Designing an antibody Fv against a bacterial FeoA-like protein

The binder covers a surface of the target built from a helix, nearby loops and a strand, where methionines and valines lie among charged side chains. The target is a bacterial ferrous iron transporter FeoA-like domain-containing protein.

Target sequence: MSKLSQLAVGQEAVIASIDATNVAAVRLMEMGMTPGCSVKMIGSAPFGDPLEVEIRGYHLSLRKTEADLVELVS

Starting heavy and light variable domains: VH: EVQLVESGGGVVQPGGSLRLSCVASGFTSDVDVTNWVRQAPGKGLEWVAFVVNVGNIKYYAESVRGRFTISRDDSKNTVFLQMDSLRPEDTAIYYCAKPEPPPPGGSASVPLGHWGQGTLVTVSS VL: QSALTQPASVSGSPGQSITISCTGTTSDVGYDYYVSWYQQHPGKAPKAIIFDVSKRPSGISNRFSGSKFGNTASLTISGLQAEDEADYYCAASTDDRPALFGGGTKVTVL

All structures and binding outcomes here come from computation, not from measurement. Numbering runs sequentially along each chain and follows no antibody scheme. Binder residues are marked heavy or light, and unmarked residues belong to the target. Each mutant is made from, and compared with, the best design so far, called the reference.

1. What is the expected outcome of heavy N35->I? Binding is likely to be severely impaired relative to the reference. Heavy N35, in CDR-H1, hydrogen-bonds to E30 on the target helix. Isoleucine cannot do this and may leave the carboxylate without a polar partner, though the mutant yields no reliable complex in which to check.

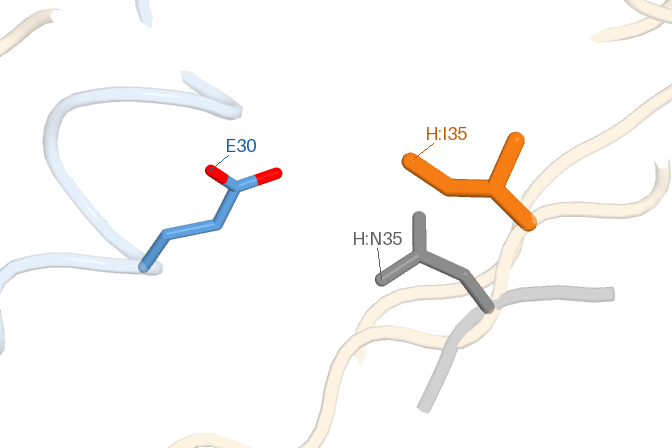
Heavy N35->I is shown beside E30, with the old side chain gray, the new one orange and target residues blue. Each close-up shows one of several predicted models, with close polar atoms joined by dashes; the description keeps to bonds found in a majority of the models.

2. How is light Y34->G/D95->N expected to affect binding? It is expected to diminish it. Light Y34, in CDR-L1, rests against R27, whereas glycine makes no lasting contact; light 95 grazes V23 either way. Light Y33 picks up R27 and E66, but hydrogen bonds from heavy N35 to E30 and from the heavy S107 backbone to H59 and S61 disappear. Neither replacement can be blamed separately.

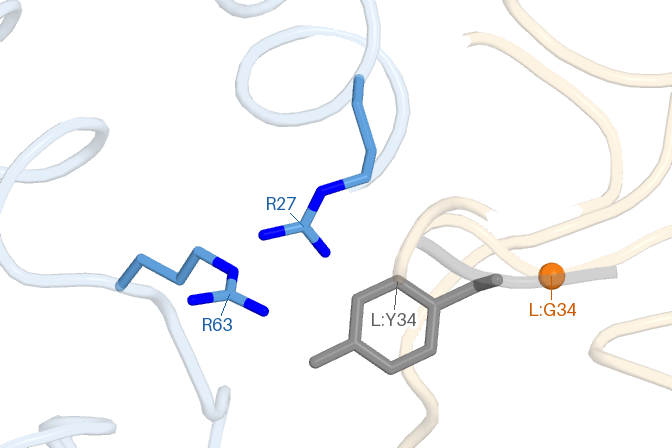
Light Y34->G is shown with R27 and R63.

3. Is heavy S109->Y predicted to bind less well than the reference? Yes, less well. The serine in CDR-H3 only brushes R27 and M31, while tyrosine presses against them and E30. However, heavy S107 loses its backbone pairing with H59 and S61, and heavy F50 leaves M29. The ring seems to gain its contacts by displacing others.

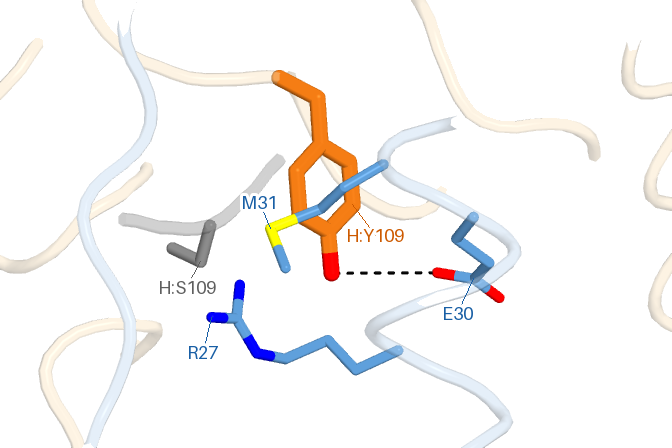
Heavy S109->Y is shown with R27, E30 and M31, the old binder laid onto the new pose.

4. Does heavy V33->T/light D32->N make the modelled binder less effective? Yes, less effective. Threonine lies against E30 as valine does. Light 32 loses its faint contact with R63, and heavy V31 comes away from R56. Removing a negative charge near an arginine could explain the decline, but so could the added polarity at heavy 33.

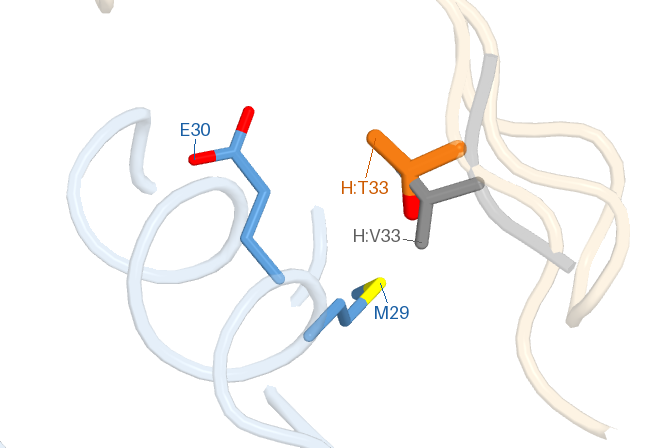
Heavy V33->T is shown with M29 and E30.

5. Could heavy F50->Y/V54->S give a tighter hold? No, the predicted hold is much looser, with no dependable binding geometry. In CDR-H2, heavy F50 covers V26, M29 and E30, and heavy V54 meets T34 and P35. Each replacement puts a hydroxyl at a largely nonpolar contact, and either could be responsible.

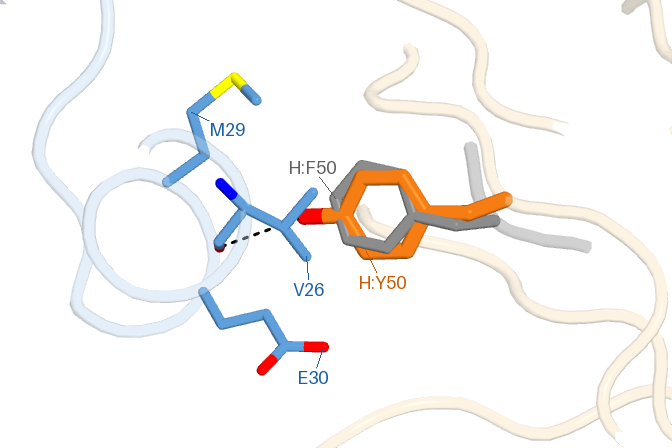
Heavy F50->Y is shown with V26, M29 and E30.

6. Does heavy A108->I compromise recognition of the target? Yes, predicted recognition suffers badly, and the mutant cannot be placed with confidence. The backbone of heavy A108, in CDR-H3, hydrogen-bonds to R27. Isoleucine has the same backbone groups, so its branched, nonpolar side chain probably fits poorly here.

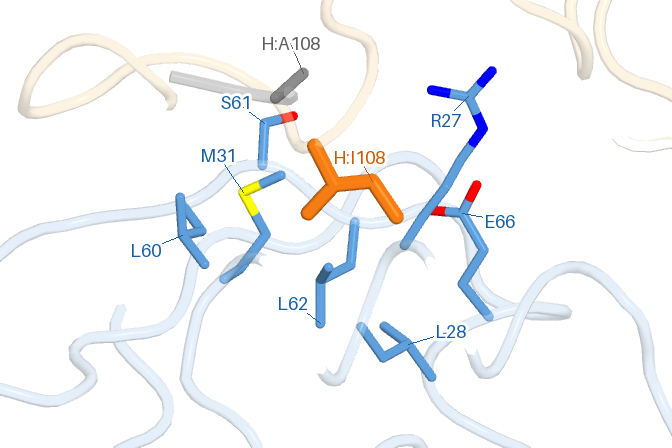
Heavy A108->I is shown among R27, L28, M31, L60, S61, L62 and E66.

7. What outcome is expected for heavy F50->K/A108->D? Binding is likely improved, and this mutant becomes the reference. Lysine keeps the V26 contact, gives up M29 and forms a salt bridge with E30. Aspartate retains the backbone bond to R27, settles against S61 and hydrogen-bonds to its backbone. Light Y31 gains R63, while heavy V31 eases off T34 and R56, and heavy V33 off E30. The new polar pairings plausibly outweigh the lost packing, though the credit cannot be divided between the replacements.

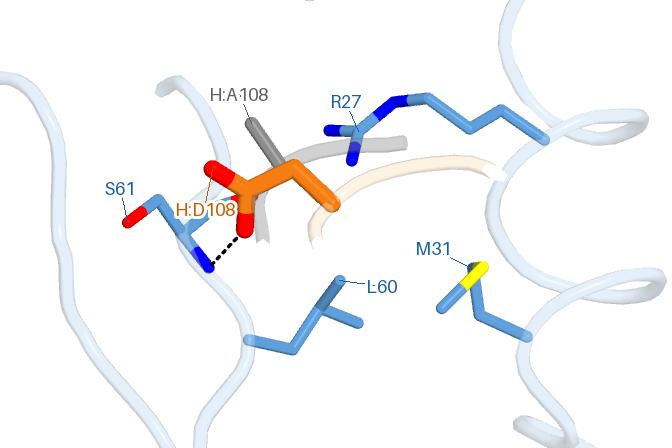
Heavy A108->D is shown with R27, M31, L60 and S61.

8. What effect should heavy D108->G have? It is expected to diminish binding sharply, and no credible complex emerges. Glycine removes the side chain that meets S61 and may loosen the backbone that bonds to R27. Since alanine is tolerated in the starting design and isoleucine is not, this position seems to need a side chain, but a compact one.

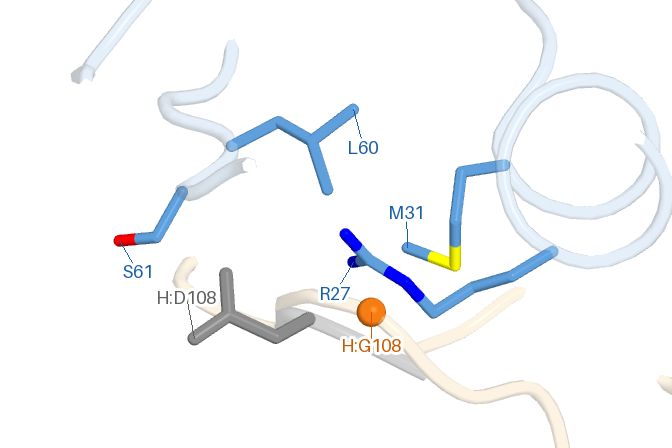
Heavy D108->G is shown with R27, M31, L60 and S61, the mutant laid onto the earlier design's pose.

9. Does heavy V54->T/light T94->I bind less well in the model? Yes, less well. Heavy T54 keeps T34 and adds P35, but light 94 loses its glancing contact with V23, as heavy Y59 loses its packing there. The cost may lie around V23, although these small shifts do not settle which replacement matters.

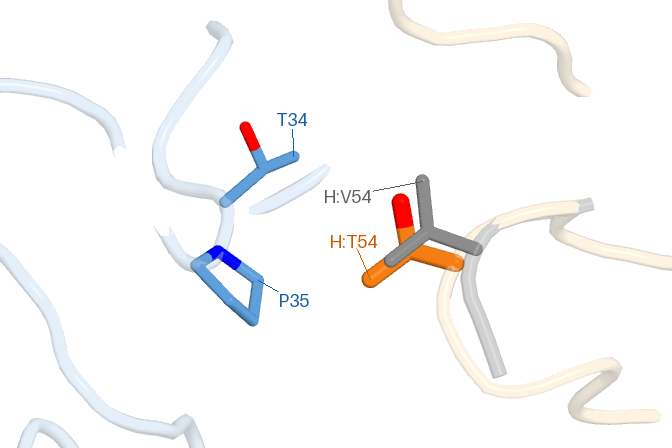
Heavy V54->T is shown with T34 and P35.

10. Is heavy K50->F/G106->S predicted to be less effective? Yes, far less effective. Phenylalanine again covers V26, M29 and E30, but the salt bridge goes, and heavy L-shaped packing is not gained in return at heavy V52, which leaves M29. Heavy 106, in CDR-H3, shifts from brushing Y58 to brushing E52 and H59. Added contacts from heavy V33, Y59 and S107 do not compensate. The lost charge pair and the altered loop are both possible causes.

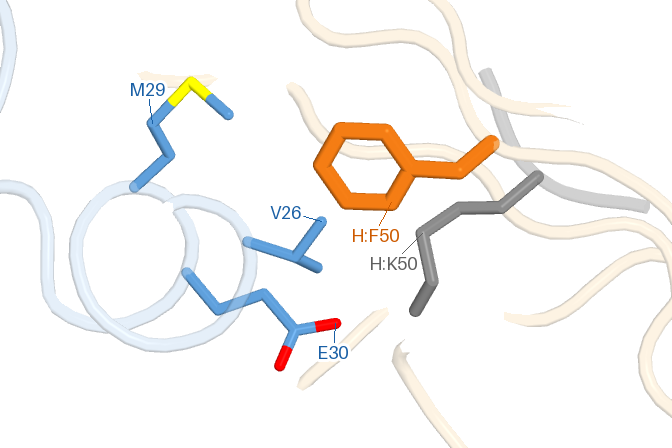
Heavy K50->F is shown with V26, M29 and E30.

11. Could heavy V110->Y tighten the hold? No, the predicted hold is far looser, with no trustworthy placement on the target. Heavy V110, in CDR-H3, sits against M31 on the helix. A small hydrophobic side chain suits methionine, and the much larger ring probably lacks room.

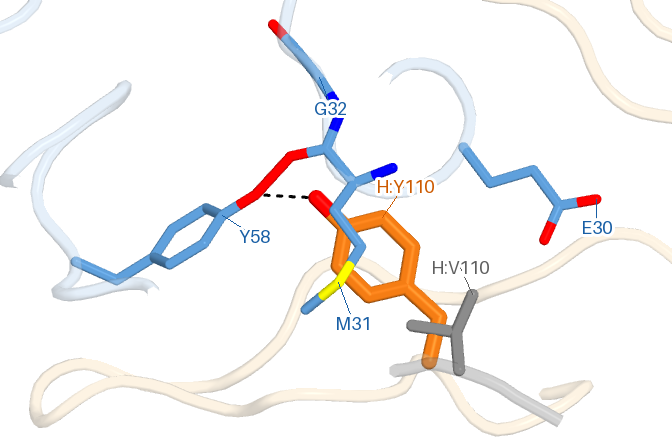
Heavy V110->Y is shown with E30, M31, G32 and Y58.

12. Does heavy S107->D/light Y31->P compromise recognition? Yes, heavily in the prediction, which finds no convincing complex. In the reference, heavy S107 lightly touches M31, H59 and L60, and light Y31 leans on R63. Aspartate brings charge near nonpolar side chains, while proline removes the ring and constrains CDR-L1. Either might account for the loss.

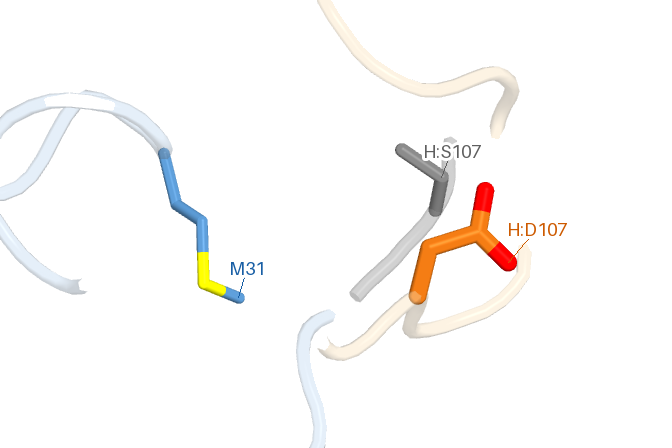
Heavy S107->D is shown with M31.

13. What is the expected outcome of heavy V52->L? Binding is likely improved, and this mutant is the new reference. Both side chains contact M29 from CDR-H2, but the longer leucine may fit the flexible methionine more snugly. Elsewhere, light D32 now rests against R63.

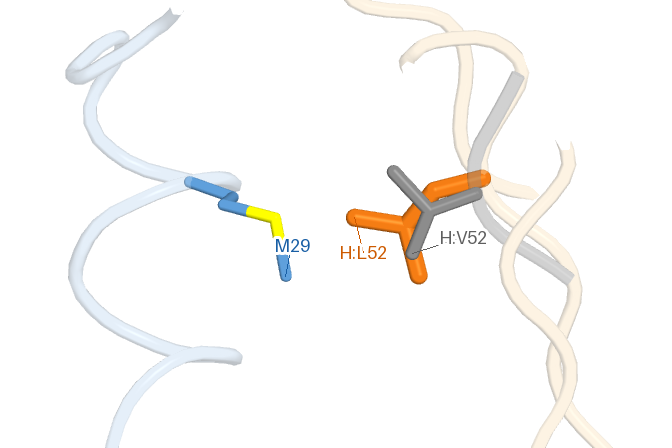
Heavy V52->L is shown with M29.

14. How should heavy G106->S alone affect binding? It is expected to diminish it greatly. Glycine skims Y58 and serine skims H59. The backbones of heavy G105 and S107 gain hydrogen bonds to H59, while light D32 loses R63. These contacts do not explain so large a drop; the loop may need a shape that glycine adopts more easily. This replacement could also account for much of the decline in mutant 10, leaving the separate value of heavy K50 uncertain.

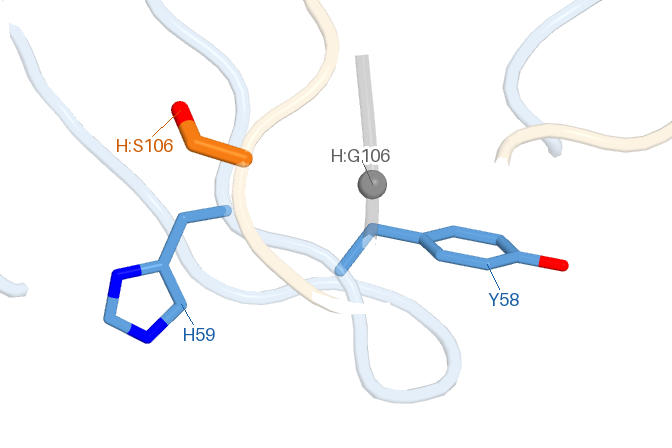
Heavy G106->S is shown with Y58 and H59.

15. Is heavy V31->R predicted to bind less well? Yes, less well. The valine in CDR-H1 only grazes M29, E30, G32, T34 and R56. Arginine lies more firmly against G32 and R56, but brings its positive charge close to that of R56. Repulsion probably outweighs the added contact.

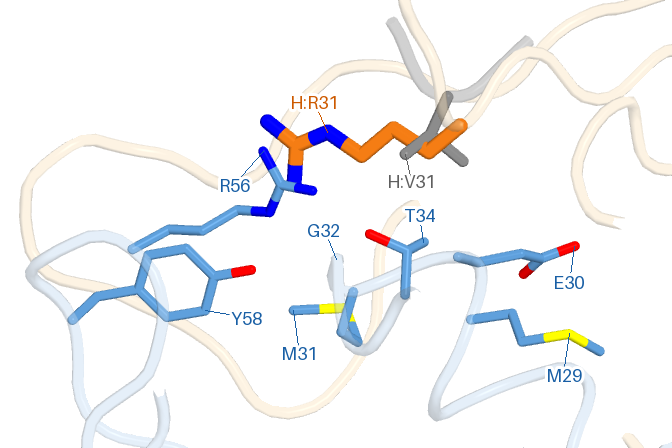
Heavy V31->R is shown among M29, E30, M31, G32, T34, R56 and Y58.

16. Does heavy L52->Y make the modelled binder less effective? Yes, less effective. Tyrosine still meets M29, and heavy V31 gains G32, so the contacts offer no clear explanation. With leucine ahead of both valine and tyrosine, the site appears to prefer a medium-sized aliphatic side chain.

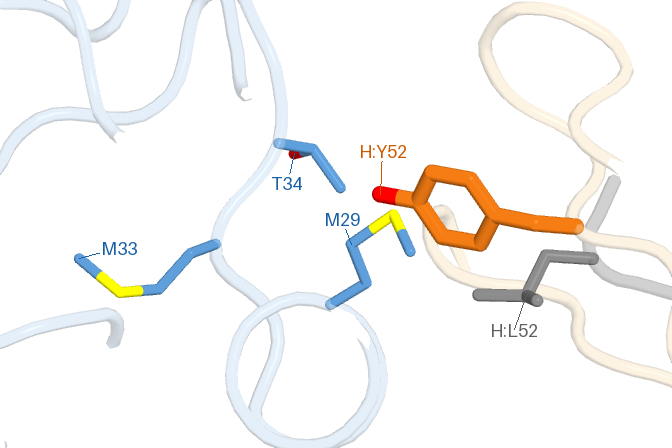
Heavy L52->Y is shown with M29, M33 and T34.

17. Could light Y34->I give a tighter hold? No, the predicted hold stays similar, and the reference is kept. Isoleucine rests against R27 as tyrosine does, although light D32 loses R63. Nonpolar bulk along the arginine seems sufficient, without an aromatic ring. That also fits the decline in mutant 2, which has glycine here alongside another replacement.

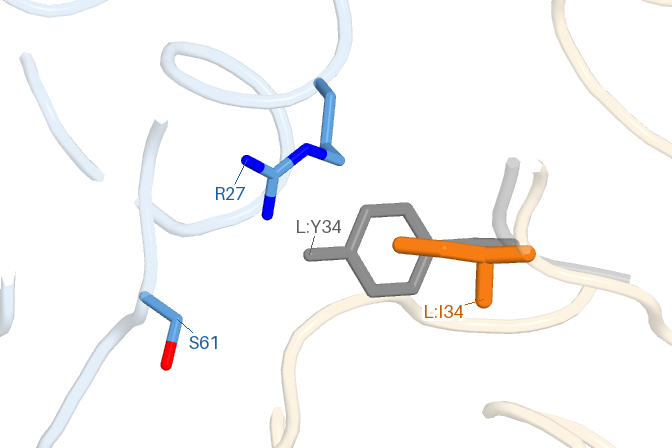
Light Y34->I is shown with R27 and S61.

The best design overall is mutant 13, which carries heavy F50->K/V52->L/A108->D. It is predicted to bind far better than the starting design, with moderate confidence in the modelled interface.

Final sequences: VH: EVQLVESGGGVVQPGGSLRLSCVASGFTSDVDVTNWVRQAPGKGLEWVAKVLNVGNIKYYAESVRGRFTISRDDSKNTVFLQMDSLRPEDTAIYYCAKPEPPPPGGSDSVPLGHWGQGTLVTVSS VL: QSALTQPASVSGSPGQSITISCTGTTSDVGYDYYVSWYQQHPGKAPKAIIFDVSKRPSGISNRFSGSKFGNTASLTISGLQAEDEADYYCAASTDDRPALFGGGTKVTVL

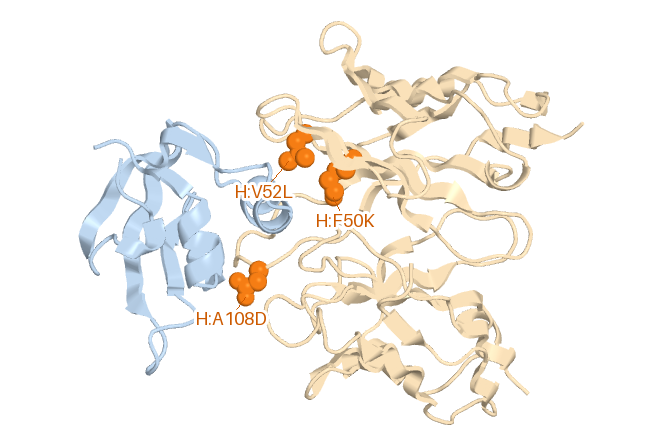
The final complex is shown with the target pale blue, the binder pale orange and the side chains that differ from the start as orange spheres.

What does this target want from a binder? Along the helix, the predictions favor well-sized nonpolar side chains: leucine at heavy 52 against M29, valine at heavy 110 against M31, and tyrosine or isoleucine at light 34 against R27. Heavy I57, heavy Y59 and light P98 also cover the patch formed by A20, V23, V26 and M29, though none is varied here.

They also favor matched polar partners. Heavy K50 pairs with E30, and heavy D108 bonds to R27 and the S61 backbone, with their benefit established only as a pair. In the final model, heavy D30 and light D32 form salt bridges with R56 and R63. Asparagine is preferred to isoleucine at heavy 35, and glycine to serine at heavy 106.

The predictions argue against tyrosine at heavy 52, 109 or 110, isoleucine or glycine at heavy 108, and a positive charge at heavy 31 beside R56. Several mutants gain contacts yet fare worse, so fit, charge and loop shape appear to matter more than simply touching more of the target.